# An antibody Fv against a DUF2314 domain-containing protein

The binder covers a patch of helices and loops on an Acinetobacter DUF2314 domain-containing protein, where a run of acidic side chains lies beside small polar and hydrophobic ones. The binder is an antibody Fv, and numbering runs sequentially along each chain rather than following an antibody convention. All structures and outcomes here are computed predictions, not measurements.

Target sequence: MYSLLDCIAQNNEHPTTFHIPDAEDIAQLKVGDFAKIVFLYDETVHTPHGVPVNSERMWIKITEINNSEFKGELDNEPNNKKLSLGMDIKFETKHICNVNFN

Starting design: VH: EVQLVESGGGLVQPGGSLRLSCAASGFTLINHYMSWVRQAPGKGLEWVATIRKGSSIAYYLDSVKGRFTISRDSSKNTLYLQMNSLRAEDTAVYYCAPSMGGSLGYWGQGTLVTVSS VL: DIQMTQSPSSLSASVGDRVTITCKASQNIIVILAWYQQKPGKAPKTLIYLAEYLQTGVPSRFSGSGSGTDFTLTISSLQPEDFATYFCLQAYSLTKTFGQGTKVEIK

Structure prediction before any mutation:
């Protein structure tokens, strides 16, 4: 089981150490672009090198945009076995901590 | 602490030129979209120009396009607005602001431009 | 260009009143809307960004809501320092647009 971090709220609490994109970059996102999302895990998972983690920042390739709601495909190999590369992920504008334009 | 200080305003005749400066501290200016916004006496706020983070690509209000140029000097952490062919309707207080925090998050005190015969 | 229609243009209110100001965008701007307060002779001050998030240091009596085209700023209990002009801004387009402003005056 996982949830997604509200990155806007996190930036508000930690403005110098946790960044979010400028509004213009969020507004310019299109299908085929990438958004970085923070996955929060209920259980500790381990990296291939044995490092324990409770969250992962992973890229989503956007496949659908509907207002502030997004759908995309997970573009990182997750350490959480309940997730998989290419899995469909739903997220919102508030979950975006970074962008990459294709 | 984020600070923005606009300067370079003054009285100028129609057809004249002026260059506004916005000295930024507390953040790295080139990492953000930067905008100029103006306010004529007794009027509302009007966006003038935006420069893209990390580049010289810029966007302008239609009525200033071809007359105004937004630019920056990253070594001085300073934003500029070159205003040419000034008109009476350009009379305003000019503010600079970064798109920090998801919008125009911080504003300077403004600098007054008066275009009058 | 995206037009921002702000309502009302002015209002009179008493200390303690609940005040509601609206902005309507001519097209979908998702949640990329901010609210500003301006007092005479001063620069605008950010109140709300991304439709609903309070800027650091802004009192909790201010709140924002909305998405798409319809947005609202609410002051739950008006204070003497809240008499000012309020503006919305869409930053969805690279050619940004402000609403015309709402002047909040003492009744």
């Amino acid at each position: 089981m996982y949830s997604l971090l509200d990155c806007i709220a996190q930036n508000n609490e930690h403005p110098t150490t946790f960044h979010i994109p400028d509004a213009e970059d969020i507004a310019q996102l299109k299908v085929g672009d990438f958004a970085k999302i923070v996955f929060l895990y209920d259980e500790t998972v381990h990296t291939p090198h044995g490092v324990p983690v409770n969250s992962e920042r992973m890229w989503i390739k956007i496949t659908e945009i509907n207002n502030s709601e997004f759908k995309g495909e997970l573009d990182n190999e997750p350490n959480n076995k309940k997730l998989s590369l290419g899995m469909d992920i739903k997220f919102e504008t508030k979950h975006i901590c970074n962008v990459n334009f294709n | 602490e984020v600070q923005l200080v606009e300067s370079g305003g003054g009285l100028v005749q129609p057809g004249g030129s002026l260059r506004l400066s916005c000295a930024a501290s507390g953040f790295t200016l080139i990492n953000h979209y930067m905008s100029w916004v103006r306010q004529a006496p007794g009027k509302g706020l009007e966006w003038v120009a935006t420069i893209r983070k990390g580049s010289s690509i810029a966007y302008y209000l239609d009525s200033v396009k071809g007359r105004f140029t937004i630019s920056r000097d990253s070594s001085k952490n300073t934003l500029y607005l070159q205003m040419n062919s000034l008109r009476a309707e350009d009379t305003a207080v000019y503010y600079c602001a970064p798109s920090m925090g998801g919008s125009l998050g911080y504003w300077g005190q403004g600098t007054l431009v008066t275009v009058s015969s | 260009d995206i037009q921002m229609t702000q309502s009302p243009s002015s209002l009179s209110a008493s200390v303690g009143d609940r005040v509601t100001i609206t902005c309507k965008a001519s097209q979908n701007i998702i949640v990329i809307l901010a609210w500003y307060q301006q007092k005479p002779g001063k620069a605008p001050k950010t109140l709300i960004y991304l439709a609903e998030y309070l800027q650091t240091g802004v009192p909790s009596r201010f709140s924002g809501s909305g998405s798409g085209t319809d947005f609202t700023l609410t002051i739950s209990s008006l204070q003497p320092e809240d008499f000012a002009t309020y503006f919305c801004l869409q930053a969805y387009s690279l050619t940004k647009t402000f609403g015309q402003g709402t002047k909040v005056e003492i009744k």

Each variant makes one change to the best design so far and is compared with it.

## Heavy-chain Y33->I

Heavy-chain Y33, in CDR-H1, lies against target D22, E24 and D25. It hydrogen-bonds to D25 and Q28, and makes a backbone hydrogen bond with D22. Would you expect Y33->I to destabilise the complex?

Yes, the predicted complex is far less stable, and the starting design stays. The variant has no reliable pose. Isoleucine offers neither a flat ring nor a hydroxyl, so it probably suits this polar surface poorly.

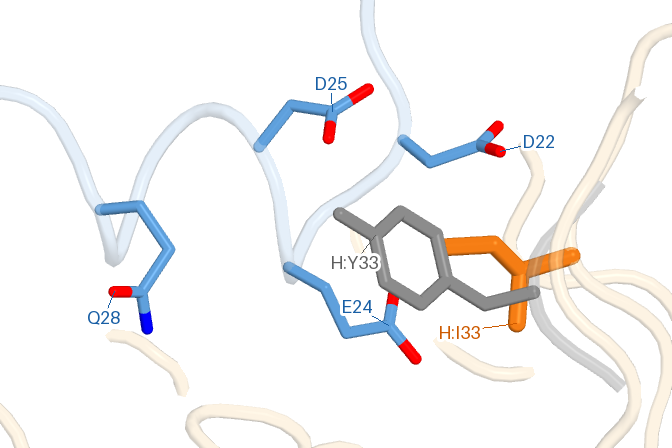
Heavy-chain Y33->I beside target D22, E24, D25 and Q28, with the old side chain gray, the new one orange and target residues blue. The close-ups each come from a single predicted structure, whose polar contacts are dashed; a bond that most other predictions lack is treated as absent in the text.

## Heavy-chain N31->D

Heavy-chain N31, also in CDR-H1, only grazes target D22. Is predicted binding lower or higher after N31->D?

Neither; it is essentially the same, and the change is not kept. The aspartate also just brushes D22, probably too lightly for the like charges to matter.

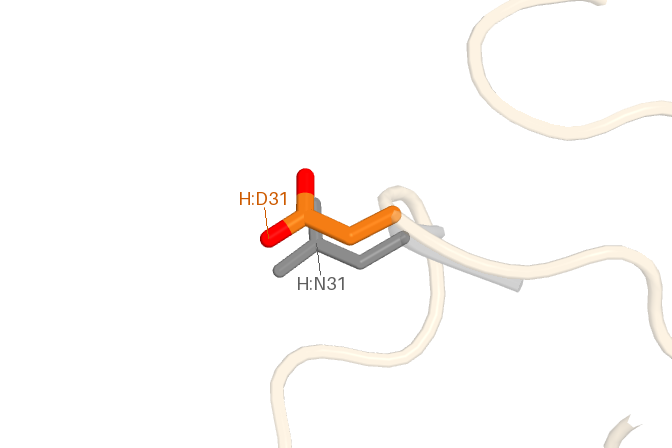
Heavy-chain N31->D, with no target residue near enough to draw.

## Light-chain Y92->L

Light-chain Y92, in CDR-L3, rests against target A27. Would you classify Y92->L as affinity-enhancing, affinity-reducing or neutral?

It is predicted to reduce affinity and is dropped. No dependable pose emerges, so the cause is uncertain, but a broad ring may cover the small alanine better than leucine can.

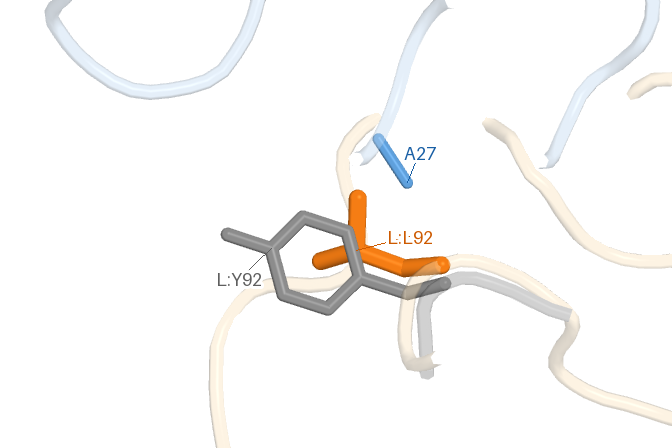
Light-chain Y92->L beside target A27.

## Heavy-chain K53->H

Heavy-chain K53, in CDR-H2, forms a salt bridge with target D25. What is your call on K53->H: keep, cut or indifferent?

Keep; predicted binding improves, making this the best design so far. Histidine both hydrogen-bonds to D25 and lies against it. Elsewhere, light-chain Y49 gains a hydrogen bond to target N12, while heavy-chain R52 loses its bond to target Q28. A compact, rigid ring may fit here better than a flexible lysine.

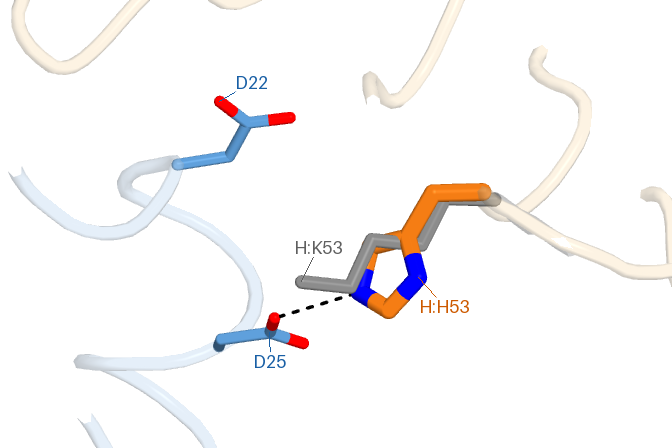
Heavy-chain K53->H beside target D22 and D25.

## Heavy-chain Y33->N

With H53 in place, heavy-chain Y33 still contacts target D22, E24 and D25, hydrogen-bonding to D22 and D25. How does Y33->N fare against the best design so far?

It fares far worse in the prediction and is discarded, with no trustworthy pose. Asparagine can form hydrogen bonds, but probably lacks the reach and surface to span these acidic residues.

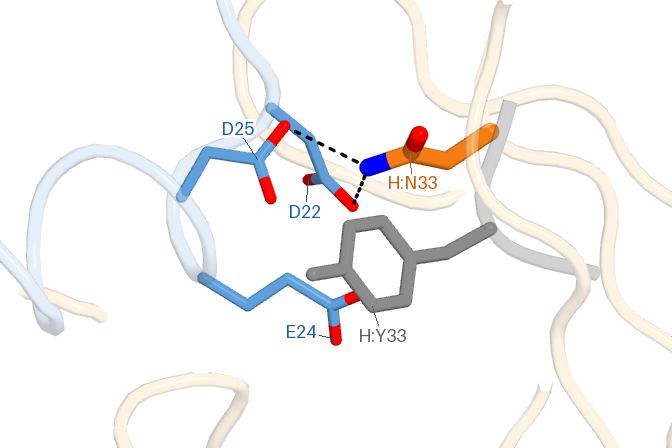
Heavy-chain Y33->N beside target D22, E24 and D25.

## Heavy-chain R52->N

Heavy-chain R52, in CDR-H2, now makes only glancing contact with target Q28. Would you expect R52->N to destabilise the complex?

Yes, the complex is predicted to be less stable, so arginine stays. Asparagine makes no lasting contact with the target. Losing so faint a contact explains little; arginine's positive charge may help near the acidic patch.

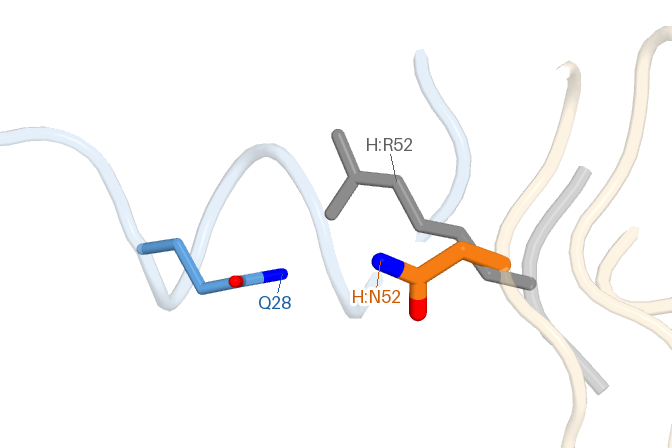
Heavy-chain R52->N beside target Q28.

## Heavy-chain L104->F

Heavy-chain L104, in CDR-H3, has no consistent contact with the target. Is predicted binding lower or higher after L104->F?

Higher, and F104 joins H53 in the best design so far. Phenylalanine makes no consistent contact either, but its loop gains several. Heavy-chain S99 hydrogen-bonds to the backbone of target A23, heavy-chain M100 settles against A23, and heavy-chain S103 meets target P15. The larger ring probably acts indirectly, supporting a loop shape that fits the target.

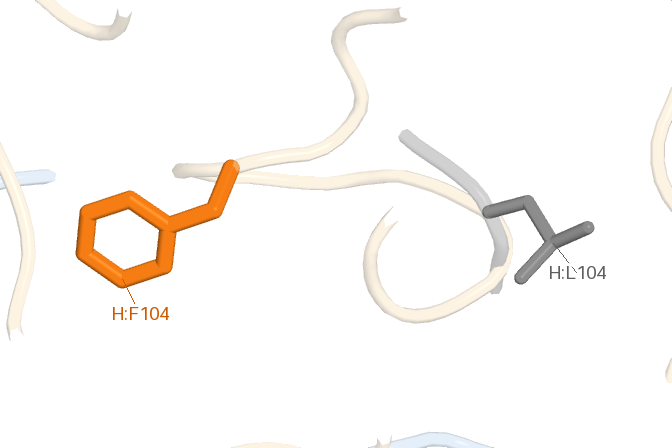
Heavy-chain L104->F, with the old binder overlaid on the new pose and no target residue near enough to draw.

## Light-chain L94->W

Light-chain L94, in CDR-L3, sits against target E24 and Q28. Is L94->W affinity-enhancing, affinity-reducing or neutral?

Affinity-reducing, by prediction, so leucine remains. Tryptophan touches Q28 but not E24. Other light-chain contacts shuffle, with Y53 leaving target D6 and picking up target K94. The bulky ring may fit poorly and nudge the light chain aside.

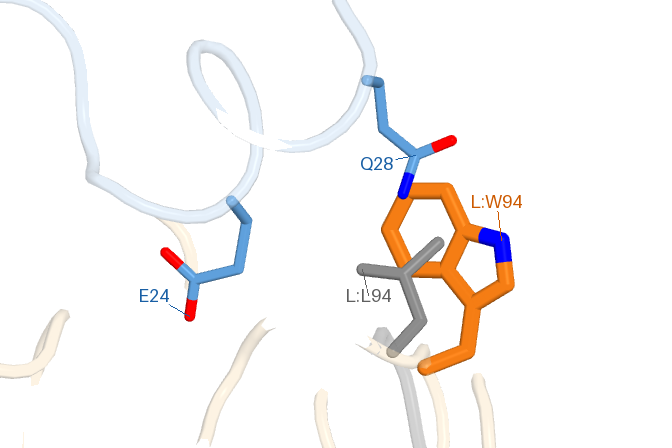
Light-chain L94->W beside target E24 and Q28.

## Light-chain Y49->P

Light-chain Y49, a framework residue, leans on target I8 and hydrogen-bonds to target N12. Should Y49->P be kept, cut or treated with indifference?

Cut; predicted binding worsens. Proline makes no lasting target contact, and the three contacts that arrived with heavy-chain F104 disappear. New hydrogen bonds from heavy-chain G102 to target A23 and light-chain T56 to target N12 do not compensate. Proline lacks tyrosine's reach and may also distort the framework.

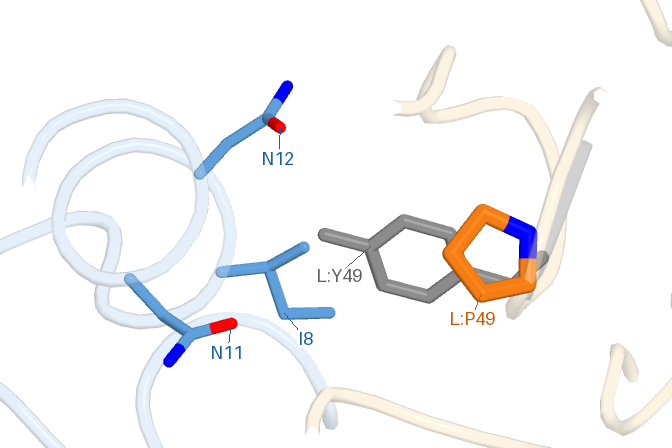
Light-chain Y49->P beside target I8, N11 and N12.

## Light-chain Y53->F

Light-chain Y53, in CDR-L2, covers target D6, I8 and A9 and hydrogen-bonds to D6. How does Y53->F compare with the best design so far?

It fares worse in the prediction and is set aside. Phenylalanine retains only I8. Heavy-chain S99 loses its bond to target A23, and light-chain contacts shift around target S68 and T93. The hydroxyl probably helps position the ring in this pose.

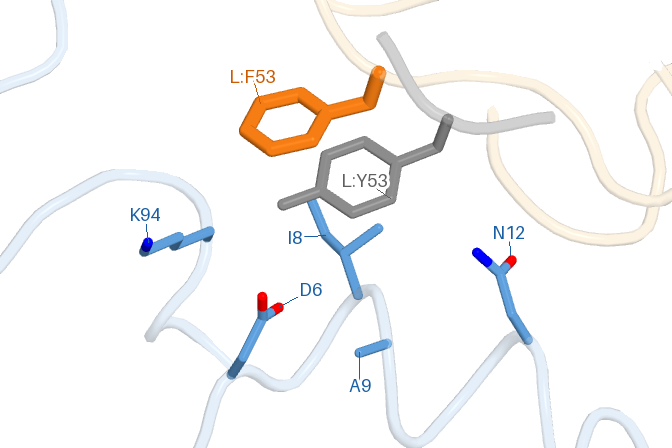
Light-chain Y53->F beside target D6, I8, A9, N12 and K94.

## Heavy-chain H53->K

Heavy-chain H53 lies against target D25 and hydrogen-bonds to it. Would you expect H53->K, now in the presence of heavy-chain F104, to destabilise the complex?

Yes, predicted stability falls sharply, and histidine stays. The salt bridge to D25 returns, but CDR-H3 loses the contacts it had gained with target A23 and P15. Both comparisons favor histidine, suggesting that fit matters more here than a full positive charge.

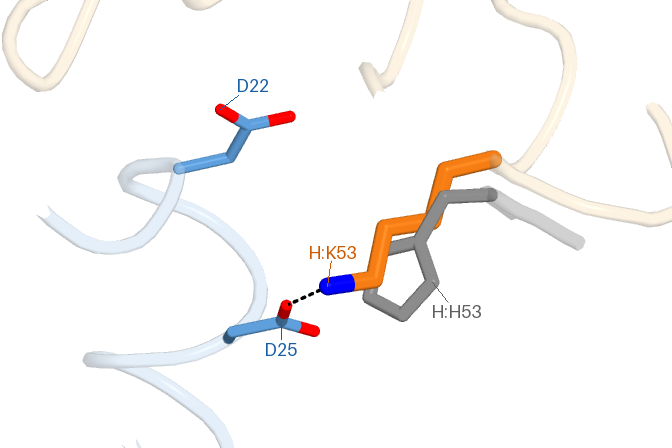
Heavy-chain H53->K beside target D22 and D25.

## Light-chain V31->D

Light-chain V31, in CDR-L1, rests on target T93. Is predicted binding lower or higher after V31->D?

Much lower, so the change is rejected. Aspartate only skims target S68 and T93. Heavy-chain S99 and M100 lose their contacts with target A23, and light-chain Y53 loses its bond to target D6. A charge that sheds water without finding a partner is costly, which may be the problem here.

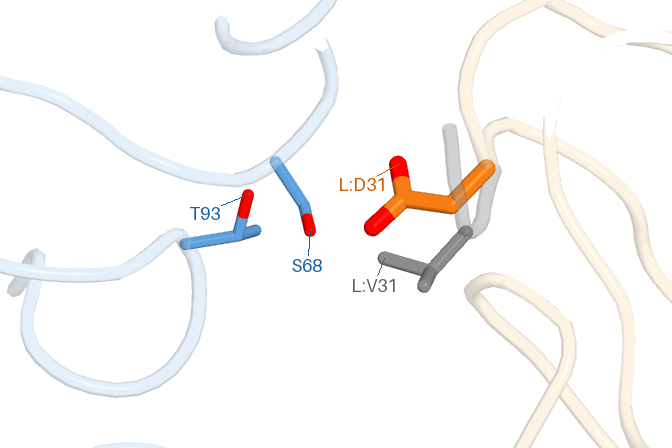
Light-chain V31->D beside target S68 and T93.

## Light-chain I30->R

Light-chain I30, in CDR-L1, touches target N67 and S68. Would you class I30->R as affinity-enhancing, affinity-reducing or neutral?

It is predicted to enhance affinity, and the best design so far now adds R30 to heavy-chain H53 and F104. Arginine hydrogen-bonds to the backbone of target I26 and lies along A27, I65 and N67. Its length and hydrogen-bonding tip probably let it reach what isoleucine cannot.

Light-chain S67 gains a hydrogen bond to target N67, and light-chain V31 moves from target T93 to S68. Light-chain L50 loses its hold on target I8, and light-chain Y53 its bond to target D6, so that bond is not essential in every pose.

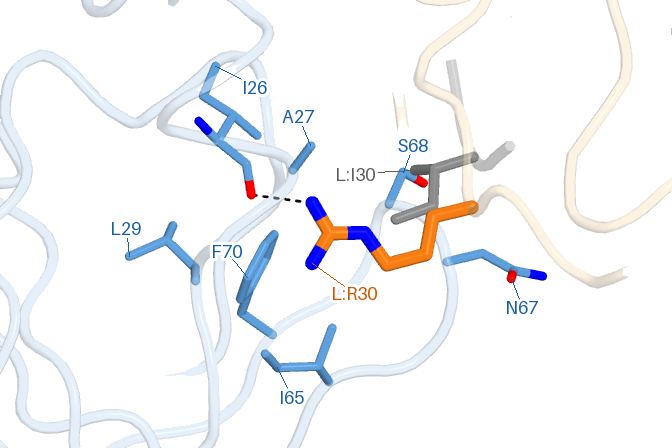
Light-chain I30->R beside target I26, A27, L29, I65, N67, S68 and F70.

## Heavy-chain Y33->F

Heavy-chain Y33 spans target D22, E24 and D25, with hydrogen bonds to D22, D25 and Q28. What is your call on Y33->F: keep, cut or indifferent?

Cut; predicted binding weakens. Phenylalanine holds on to D22 and E24, including the backbone bond, but loses D25 and Q28. Extra contacts from light-chain R30 and V31 to target N67 do not make up for this. Alongside the larger losses with isoleucine and asparagine, this suggests that both ring and hydroxyl contribute.

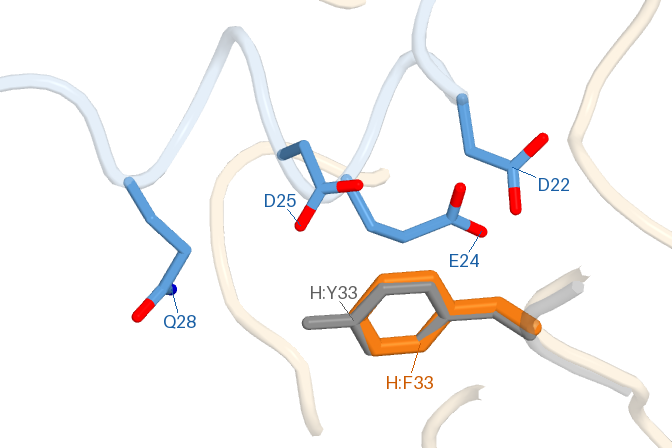
Heavy-chain Y33->F beside target D22, E24, D25 and Q28.

## Heavy-chain G102->R

Heavy-chain G102, in CDR-H3, scarcely reaches target N11. How does G102->R fare against the best design so far?

It fares about equally in the prediction and is not adopted. Arginine hydrogen-bonds to target N11 and N12, and heavy-chain M100 and G101 gain backbone hydrogen bonds with target D22. However, M100 leaves target A23, heavy-chain S103 leaves target P15, and light-chain L94 leaves target E24. The gains and losses appear to cancel.

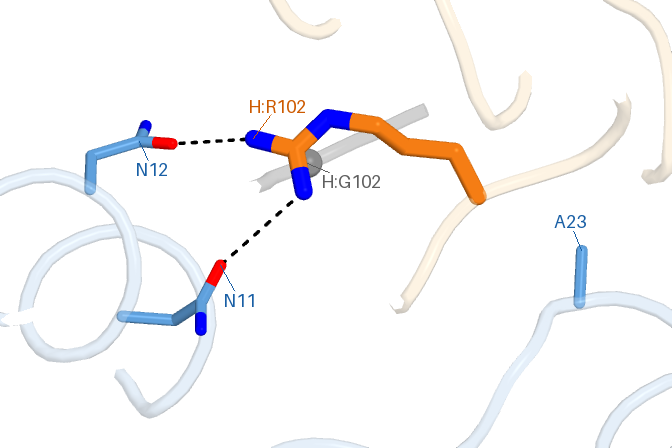
Heavy-chain G102->R beside target N11, N12 and A23, with the old binder overlaid on the new pose.

## Light-chain L50->I

Light-chain L50, in CDR-L2, now only brushes target I8, A23, I26 and T93. Would you expect L50->I to destabilise the complex?

No, predicted stability stays about the same, and leucine is retained. Isoleucine settles against A23, and light-chain Y92 regains contact with target A27. These similar hydrophobic side chains probably fill the space equally well.

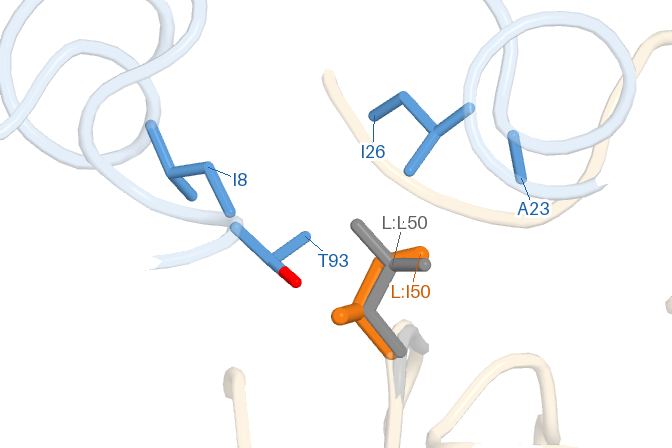
Light-chain L50->I beside target I8, A23, I26 and T93.

## What this target wants from a binder

The overall best design carries heavy-chain K53->H and L104->F with light-chain I30->R. It is predicted to bind far better than the starting design, and its interface is modelled with confidence.

Final design: VH: EVQLVESGGGLVQPGGSLRLSCAASGFTLINHYMSWVRQAPGKGLEWVATIRHGSSIAYYLDSVKGRFTISRDSSKNTLYLQMNSLRAEDTAVYYCAPSMGGSFGYWGQGTLVTVSS VL: DIQMTQSPSSLSASVGDRVTITCKASQNIRVILAWYQQKPGKAPKTLIYLAEYLQTGVPSRFSGSGSGTDFTLTISSLQPEDFATYFCLQAYSLTKTFGQGTKVEIK

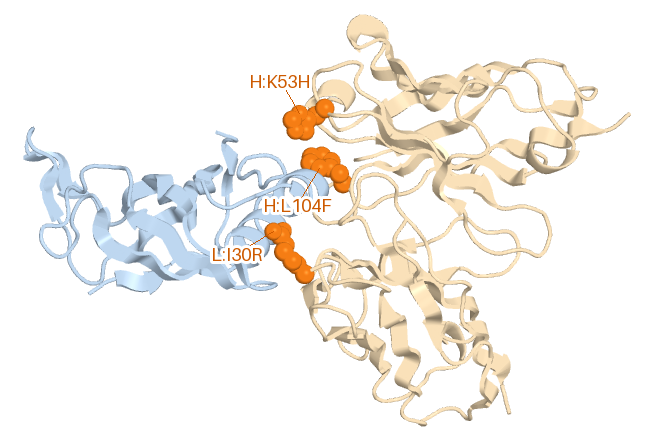
The final complex, with the target pale blue, the binder pale orange and side chains that differ from the start as orange spheres.

At target D22, E24, D25 and Q28, the predictions favor rings that can hydrogen-bond: tyrosine at heavy-chain 33 and histidine at heavy-chain 53. Heavy-chain H32 and S99 and the light-chain K96 salt bridge to target E24 also serve this patch, though none is varied here. Arginine is preferred to asparagine at heavy-chain 52, and leucine to tryptophan at light-chain 94.

Around target I26, A27 and N67, the predictions favor a long hydrogen-bond donor, arginine, at light-chain 30, with an uncharged valine beside it. They also favor tyrosines at light-chain 49 and 53 against target I8, and at light-chain 92. Phenylalanine at heavy-chain 104 seems to help indirectly, by seating CDR-H3 against target A23 and P15.

The predictions argue against removing the ring or hydroxyl of heavy-chain Y33, restoring lysine at heavy-chain 53, or placing aspartate at light-chain 31 or proline at light-chain 49. A new salt bridge or hydrogen bond is no assurance of stronger predicted binding when other contacts are lost along the way.